Scientist: The target is a phosphoesterase from Coriobacteriales: MQIQEGHAKRIDIVSDTHGHLSAELLEQIAGADLIVHAGDLTSEMDYEHLCCIAPVRAVLGNNDYYRDYGPDVARLCEFDYEGLRFAVAHYQEDLPVTGVDVAVCGHTHRSKIERSCGRLLINPGSATLPRGTRTPSIARLYVGDGAVMSAEIIPLK

The starting minibinder is: NRNRFVLFPLDVDGEISQLAVNESLIESIRPDPDDPEHYIVHYKDGTEERVYRTADVLDWVRRQ

Here is the predicted structure of the unmutated complex.
């Protein structure tokens, strides 16, 4: 299946980078229309770097509590994009269960996509520090016309 | 519902990866005639994917 770029917006979902934006990650997220970061950035410089690539929606992880990413980065981020309602939080239990089309979390360093309470629930895994023998990963979403077209976990090299 | 999905688990080098596809993009899912453990997903854009026979795939077929 191929998504036509001129009709869909690409959202790259990243989490738990822990102060390291690898060359593979940066190559993969180049050209995103929106970047979502589900927390544990642990680097203001990395946050600024992501903002140079695309618009960013980010949240604080448990290792970010003393970091300053400006007034728009809190523990929960809710926004509308392309006719869809998004919610992002580092911990899955902090995500709303109603009134949301796409819910994003991190923390566990374990990727997943599931349907939950009428929403699509995504954990992209850790882009740098996967747990166990799993490779680093991101998630990628294509959206348009008020619908999610696809969501995929993309392993990084 | 504009946000109804079929989930396709992918095997990438011995690890489970995941793909969710909006049902509105799917034209048909039919058995692979050469392998009963697989189905062929035919997308509305004319492309195809070969997927495992999972509960999610079977649920979609049953609902048609």

The complexes are computer models, so every structure and outcome is predicted rather than measured.

What does R2Y+Q18I+L19F do to the binder?

Colleague: It ranks far worse than the start, which stays in place. Originally, binder Arg2 touches target Gly146, binder Leu19 rests against target Glu152, and binder Gln18 hydrogen-bonds to the backbone of target Ile113. An isoleucine side chain cannot make that bond, but this candidate has no reliable placement, so the cause is uncertain.

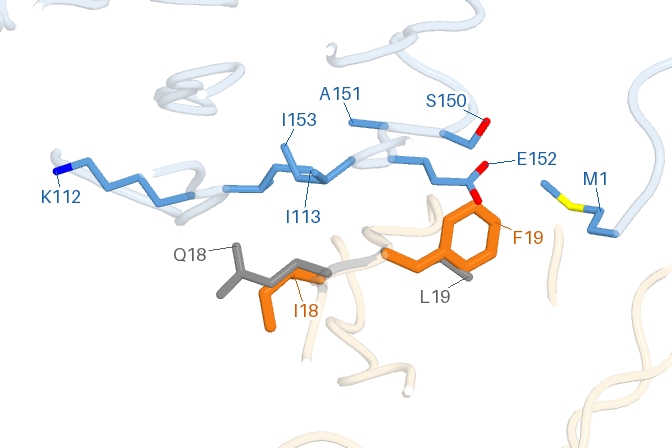
Q18I+L19F near target Lys112, Ile113, Glu152 and Ile153, with old side chains gray, new ones orange and target residues blue. In every panel, a dashed line is a polar contact in that particular model; some don't hold up in repeat predictions, and the text doesn't count them.

Scientist: How about F5V+L7A+L10I?

Colleague: That ranks better and becomes the best design so far. Binder Val5 lies against target Arg115, giving up phenylalanine's packing with target Leu120 and Val148, while binder Ala7 makes no lasting contact. Binder Ile10 settles against target Glu152, and binder Val12 and Glu15 reach target Pro155. Smaller side chains may let the strands sit differently, though no single change can take the credit.

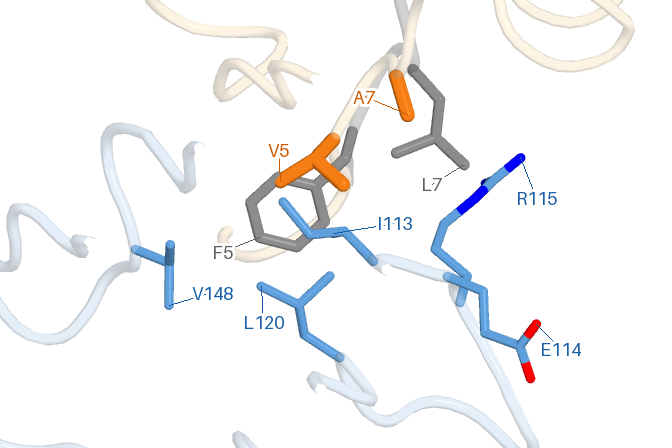
F5V+L7A beside target Arg115, Leu120 and Val148.

Scientist: Building on that, what about I10Y?

Colleague: It scores far below the best design so far. Binder Tyr10 keeps the packing with target Glu152 and adds a hydrogen bond to it, but binder Arg2 and Glu15 lose their packing with target Gly146 and Pro155. Accommodating the larger ring may cost more than the bond returns.

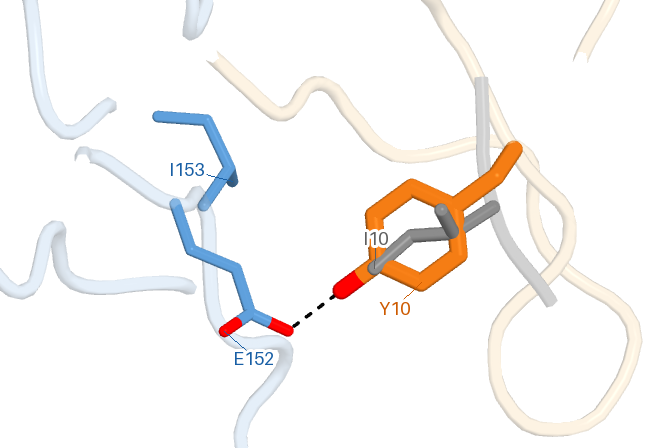
I10Y with target Glu152 and Ile153.

Scientist: And Q18R+L25A?

Colleague: It is a much poorer predicted binder, with no dependable docked arrangement. The changes remove the binder's Gln18 amide, which bonds to the backbone of target Ile113, and shorten its Leu25, which covers target Met1 and Met149. Either loss could matter.

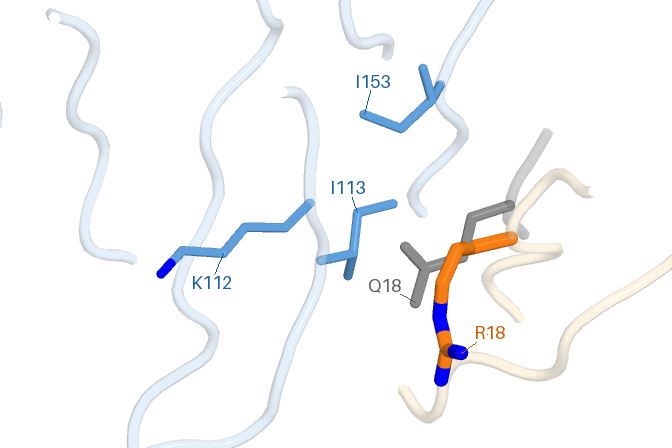
Q18R overlaid on the earlier design's pose, near target Lys112, Ile113 and Ile153.

Scientist: What happens with A7L+S17T?

Colleague: The modelled interface deteriorates. Binder Leu7 reaches target Ile113 and Glu114, but binder Thr17 only grazes target Ile153, where serine hydrogen-bonds to the backbone. Binder Val5 and Ile10 also lose their packing, and neither change is kept.

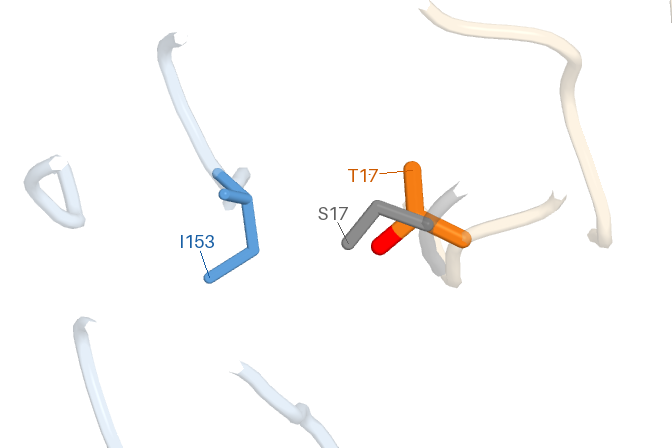
S17T by target Ile153, with the old binder overlaid on the new pose.

Scientist: What does E15V do?

Colleague: The predicted effect is positive, and it is carried forward. Binder Val15 trades glutamate's hydrogen bond to target Thr135 for packing against it, and still meets target Pro155. Valine favors strands and plausibly suits the nonpolar proline ring. Binder Arg2 also gains a hydrogen bond to the backbone of target Gly83.

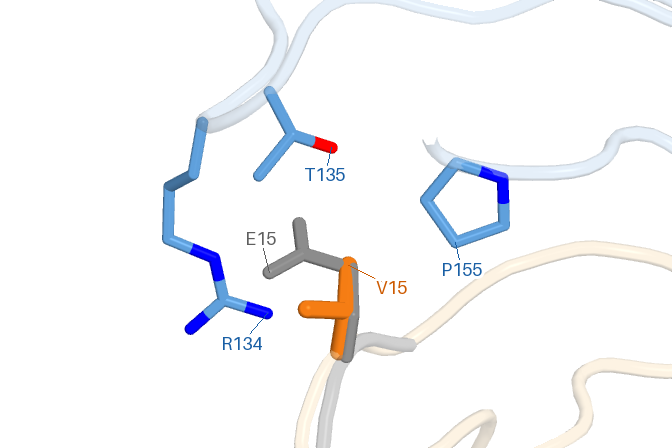
E15V among target Arg134, Thr135 and Pro155.

Scientist: With that in place, how does A7L+S17T fare?

Colleague: It ranks far worse. This time binder Thr17 keeps the bond to target Ile153 and adds packing, while binder Leu7 touches target Ile113, Glu114 and Arg115. These contacts do not explain the drop.

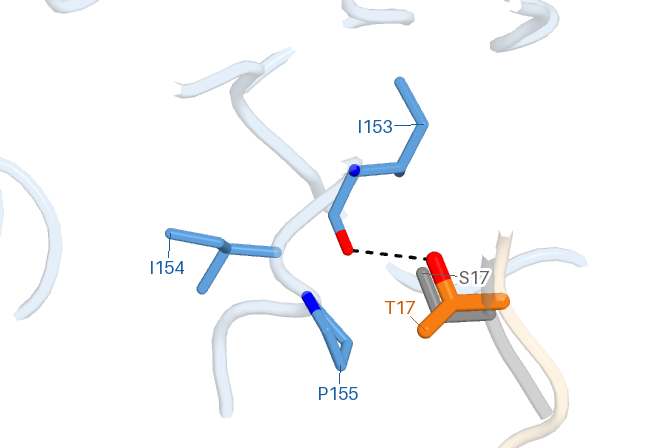
S17T alongside target Ile153, Ile154 and Pro155.

Scientist: What about R2Q+L19H?

Colleague: The predicted effect is strongly negative. Binder Arg2 forms a salt bridge with target Asp101 and also engages target Gly83, Leu84 and Val148, whereas neutral glutamine merely brushes target Ala147. Binder His19 still meets target Glu152, but binder Val12 and Val15 leave target Pro155. Losing the arginine is a plausible cause, though it is not isolated.

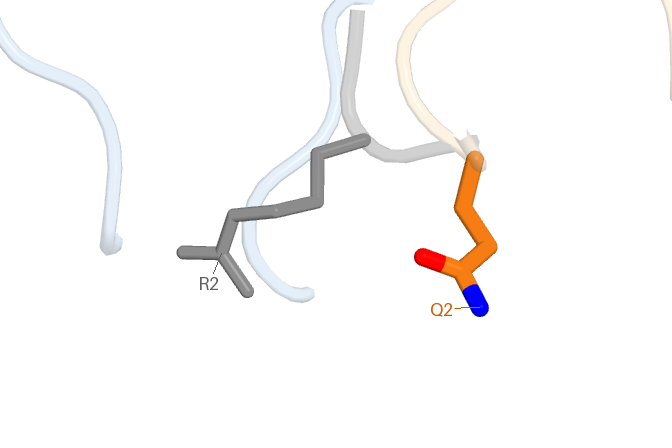
R2Q, with the old binder overlaid on the new pose and no target residue near enough to draw.

Scientist: And V12K+V15D+E48T?

Colleague: That candidate scores far below the best design so far. Binder Lys12 gains a salt bridge with target Glu152, but the valines' packing on target Pro155 disappears, and binder Asp15 holds no stable contact. Binder position 48 stays off the interface. Charged groups seem a poor substitute for nonpolar cover here.

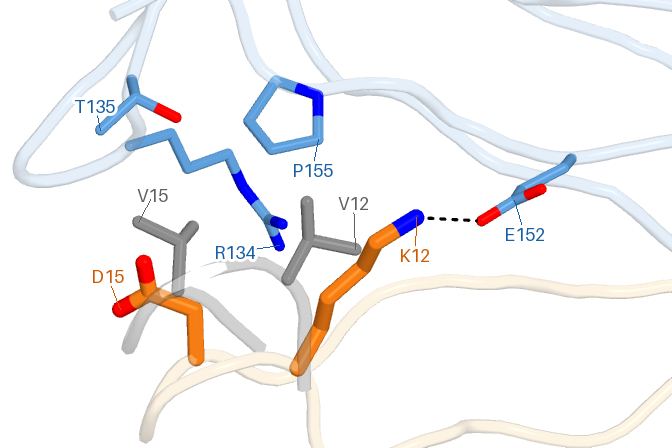
V12K+V15D near target Arg134, Thr135, Glu152 and Pro155.

Scientist: How does S17K+Q18R+N22H compare?

Colleague: It ranks much worse and cannot be placed with confidence. The binder's Ser17, Gln18 and Asn22 hydrogen-bond to the target backbone at Ile153, Ile113 and Val148, respectively. Such bonds need precise reach, which the larger replacements may not match.

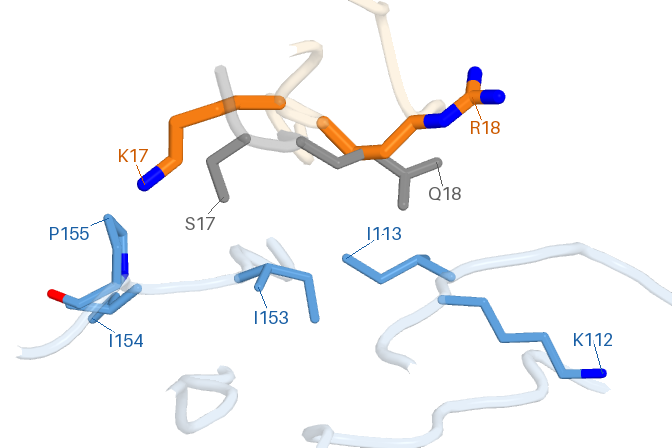
S17K+Q18R overlaid on the earlier design's pose, beside target Lys112, Ile113, Ile153 and Pro155.

Scientist: What comes of P9I+A55G?

Colleague: It is a better predicted binder, so both changes stay. Neither position makes lasting contact with the target, before or after. Binder Gln18 gains a hydrogen bond to the backbone of target Ser111 and shifts its packing from target Ile113 to Lys112 and Ile153, while binder Ile10 leaves target Glu152. Replacing proline restores a backbone NH and might regularize the strand, but the glycine could also contribute.

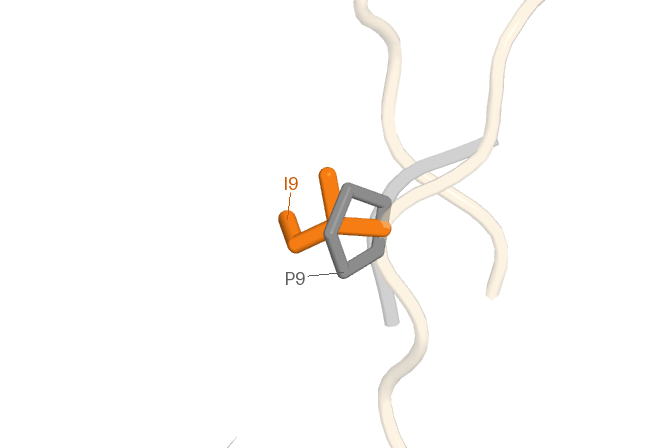
P9I, with no target residue close enough to show.

Scientist: From there, what about R2A+V15I+L19Y?

Colleague: The modelled interface deteriorates sharply. Binder Ala2 touches target Asp101, Arg119 and Leu120 but cannot form the salt bridge, and binder Asn3 loses hydrogen bonds to target Asp101, Arg115 and Gly118. Binder Ile15 loses target Pro155, while binder Tyr19 keeps target Glu152. Disruption of the binder's N-terminal loop may be part of the cost.

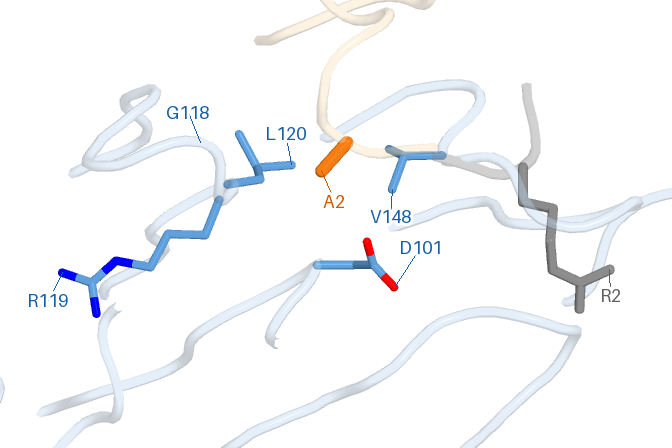
R2A near target Asp101, Arg119 and Leu120, with the old binder overlaid on the new pose.

Scientist: And L25W+D45L?

Colleague: It is a far poorer predicted binder. Binder Trp25 retains target Met149 but loses leucine's contact with target Met1. The hydrogen bonds from binder Asp45 and Thr47 to the backbone of target Gln2 and Met1 also vanish, suggesting a looser hold on the target's N-terminus.

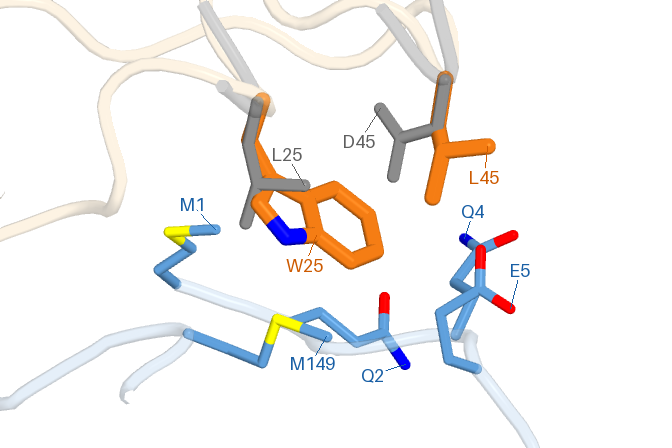
L25W+D45L with target Met1, Gln2 and Met149.

Scientist: What does Q18Y+A20F+Y43L give?

Colleague: It ranks far worse, and no trustworthy pose emerges. In the best design so far, binder Gln18 and Ala20 pair backbone to backbone with target Ile153 and Ala151, and binder Tyr43 rests on target Met1. The new rings may crowd that strand pairing, though losing the amide or the tyrosine could also matter.

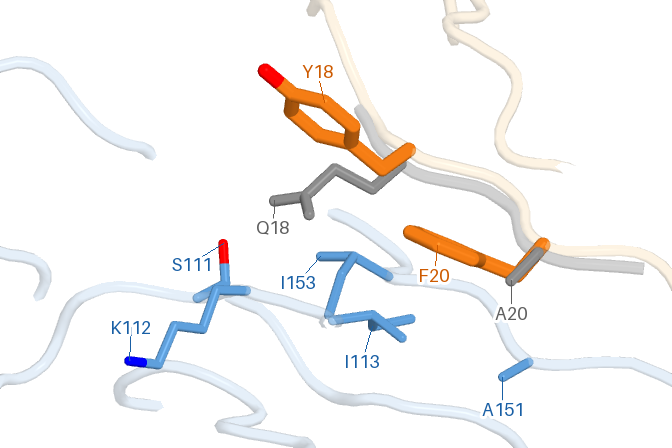
Q18Y+A20F beside target Ser111, Ile113, Ala151 and Ile153.

Scientist: How about V5F+A7L?

Colleague: It ranks about level and is not adopted. Binder Phe5 regains target Leu120 and Val148, binder Leu7 meets target Glu114 and Arg115, and binder Asp56 forms a salt bridge with that arginine. However, binder Arg2 loses target Gly83, Leu84 and Asp101, so gains and losses may cancel.

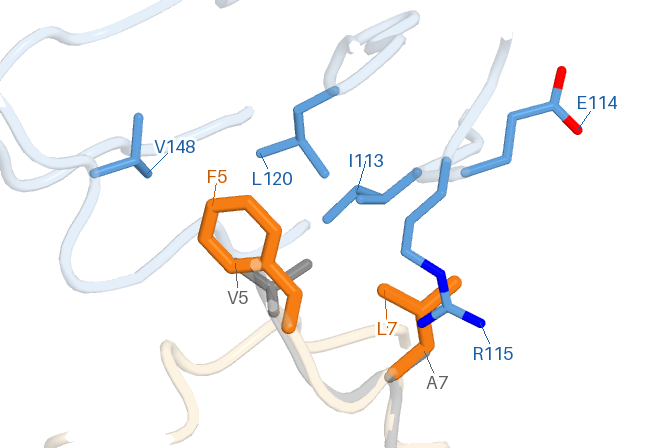
V5F+A7L among target Glu114, Arg115, Leu120 and Val148.

Scientist: And N22F?

Colleague: The predicted effect is strongly negative, leaving the binder's placement uncertain. Binder Asn22 hydrogen-bonds to the backbone of target Val148 and pairs with target Met149. Phenylalanine has no amide and is much bulkier, so a lost bond, crowding or both probably explain it.

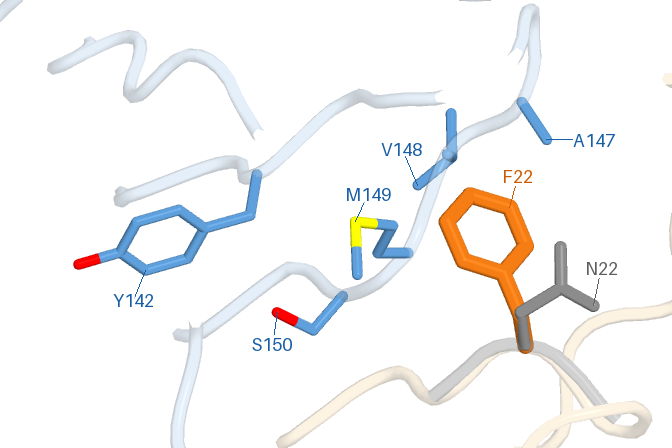
N22F overlaid on the earlier design's pose, near target Ala147, Val148 and Met149.

Scientist: Which design is best overall?

Colleague: The one carrying F5V+L7A+P9I+L10I+E15V+A55G, which ranks far better than the start and has a confidently predicted interface: NRNRVVAFIIDVDGVISQLAVNESLIESIRPDPDDPEHYIVHYKDGTEERVYRTGDVLDWVRRQ

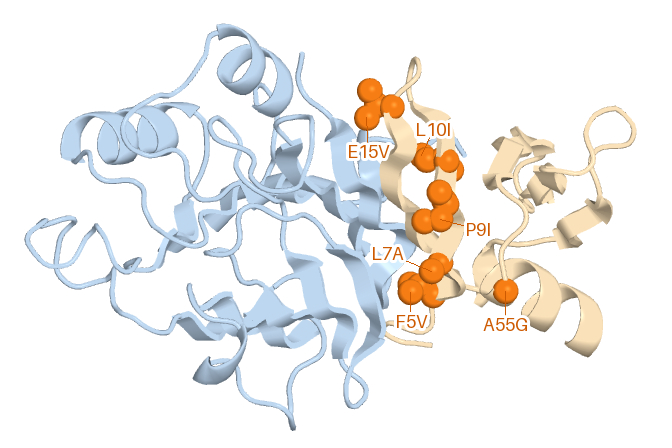
The final complex, with the target pale blue, the binder pale orange and side chains differing from the start as orange spheres.

Scientist: What does this target want from a binder?

Colleague: The predictions favor a binder strand whose positions 18, 20 and 22 pair with target Ile153, Ala151 and Met149. Along it, they favor a small Ala20 and the neutral, polar Ser17, Gln18 and Asn22, which bond to the target backbone.

Around that strand, they favor compact nonpolar side chains, with binder Val12 and Val15 on target Pro155 and binder Leu25 on target Met1 and Met149. The binder's Tyr43, Asp45 and Thr47 hold the target's N-terminus, while its positive Arg2 and polar Asn3 engage the region around target Asp101. Binder positions 5 and 7 tolerate either the smaller or the larger hydrophobic pair.

The predictions disfavor tyrosine at binder position 10 and phenylalanine at 22. Replacing the binder's Arg2, Ser17, Gln18, Leu19 or Leu25, or putting charges at 12 and 15, also looks unfavorable, although that evidence comes mostly from combined changes.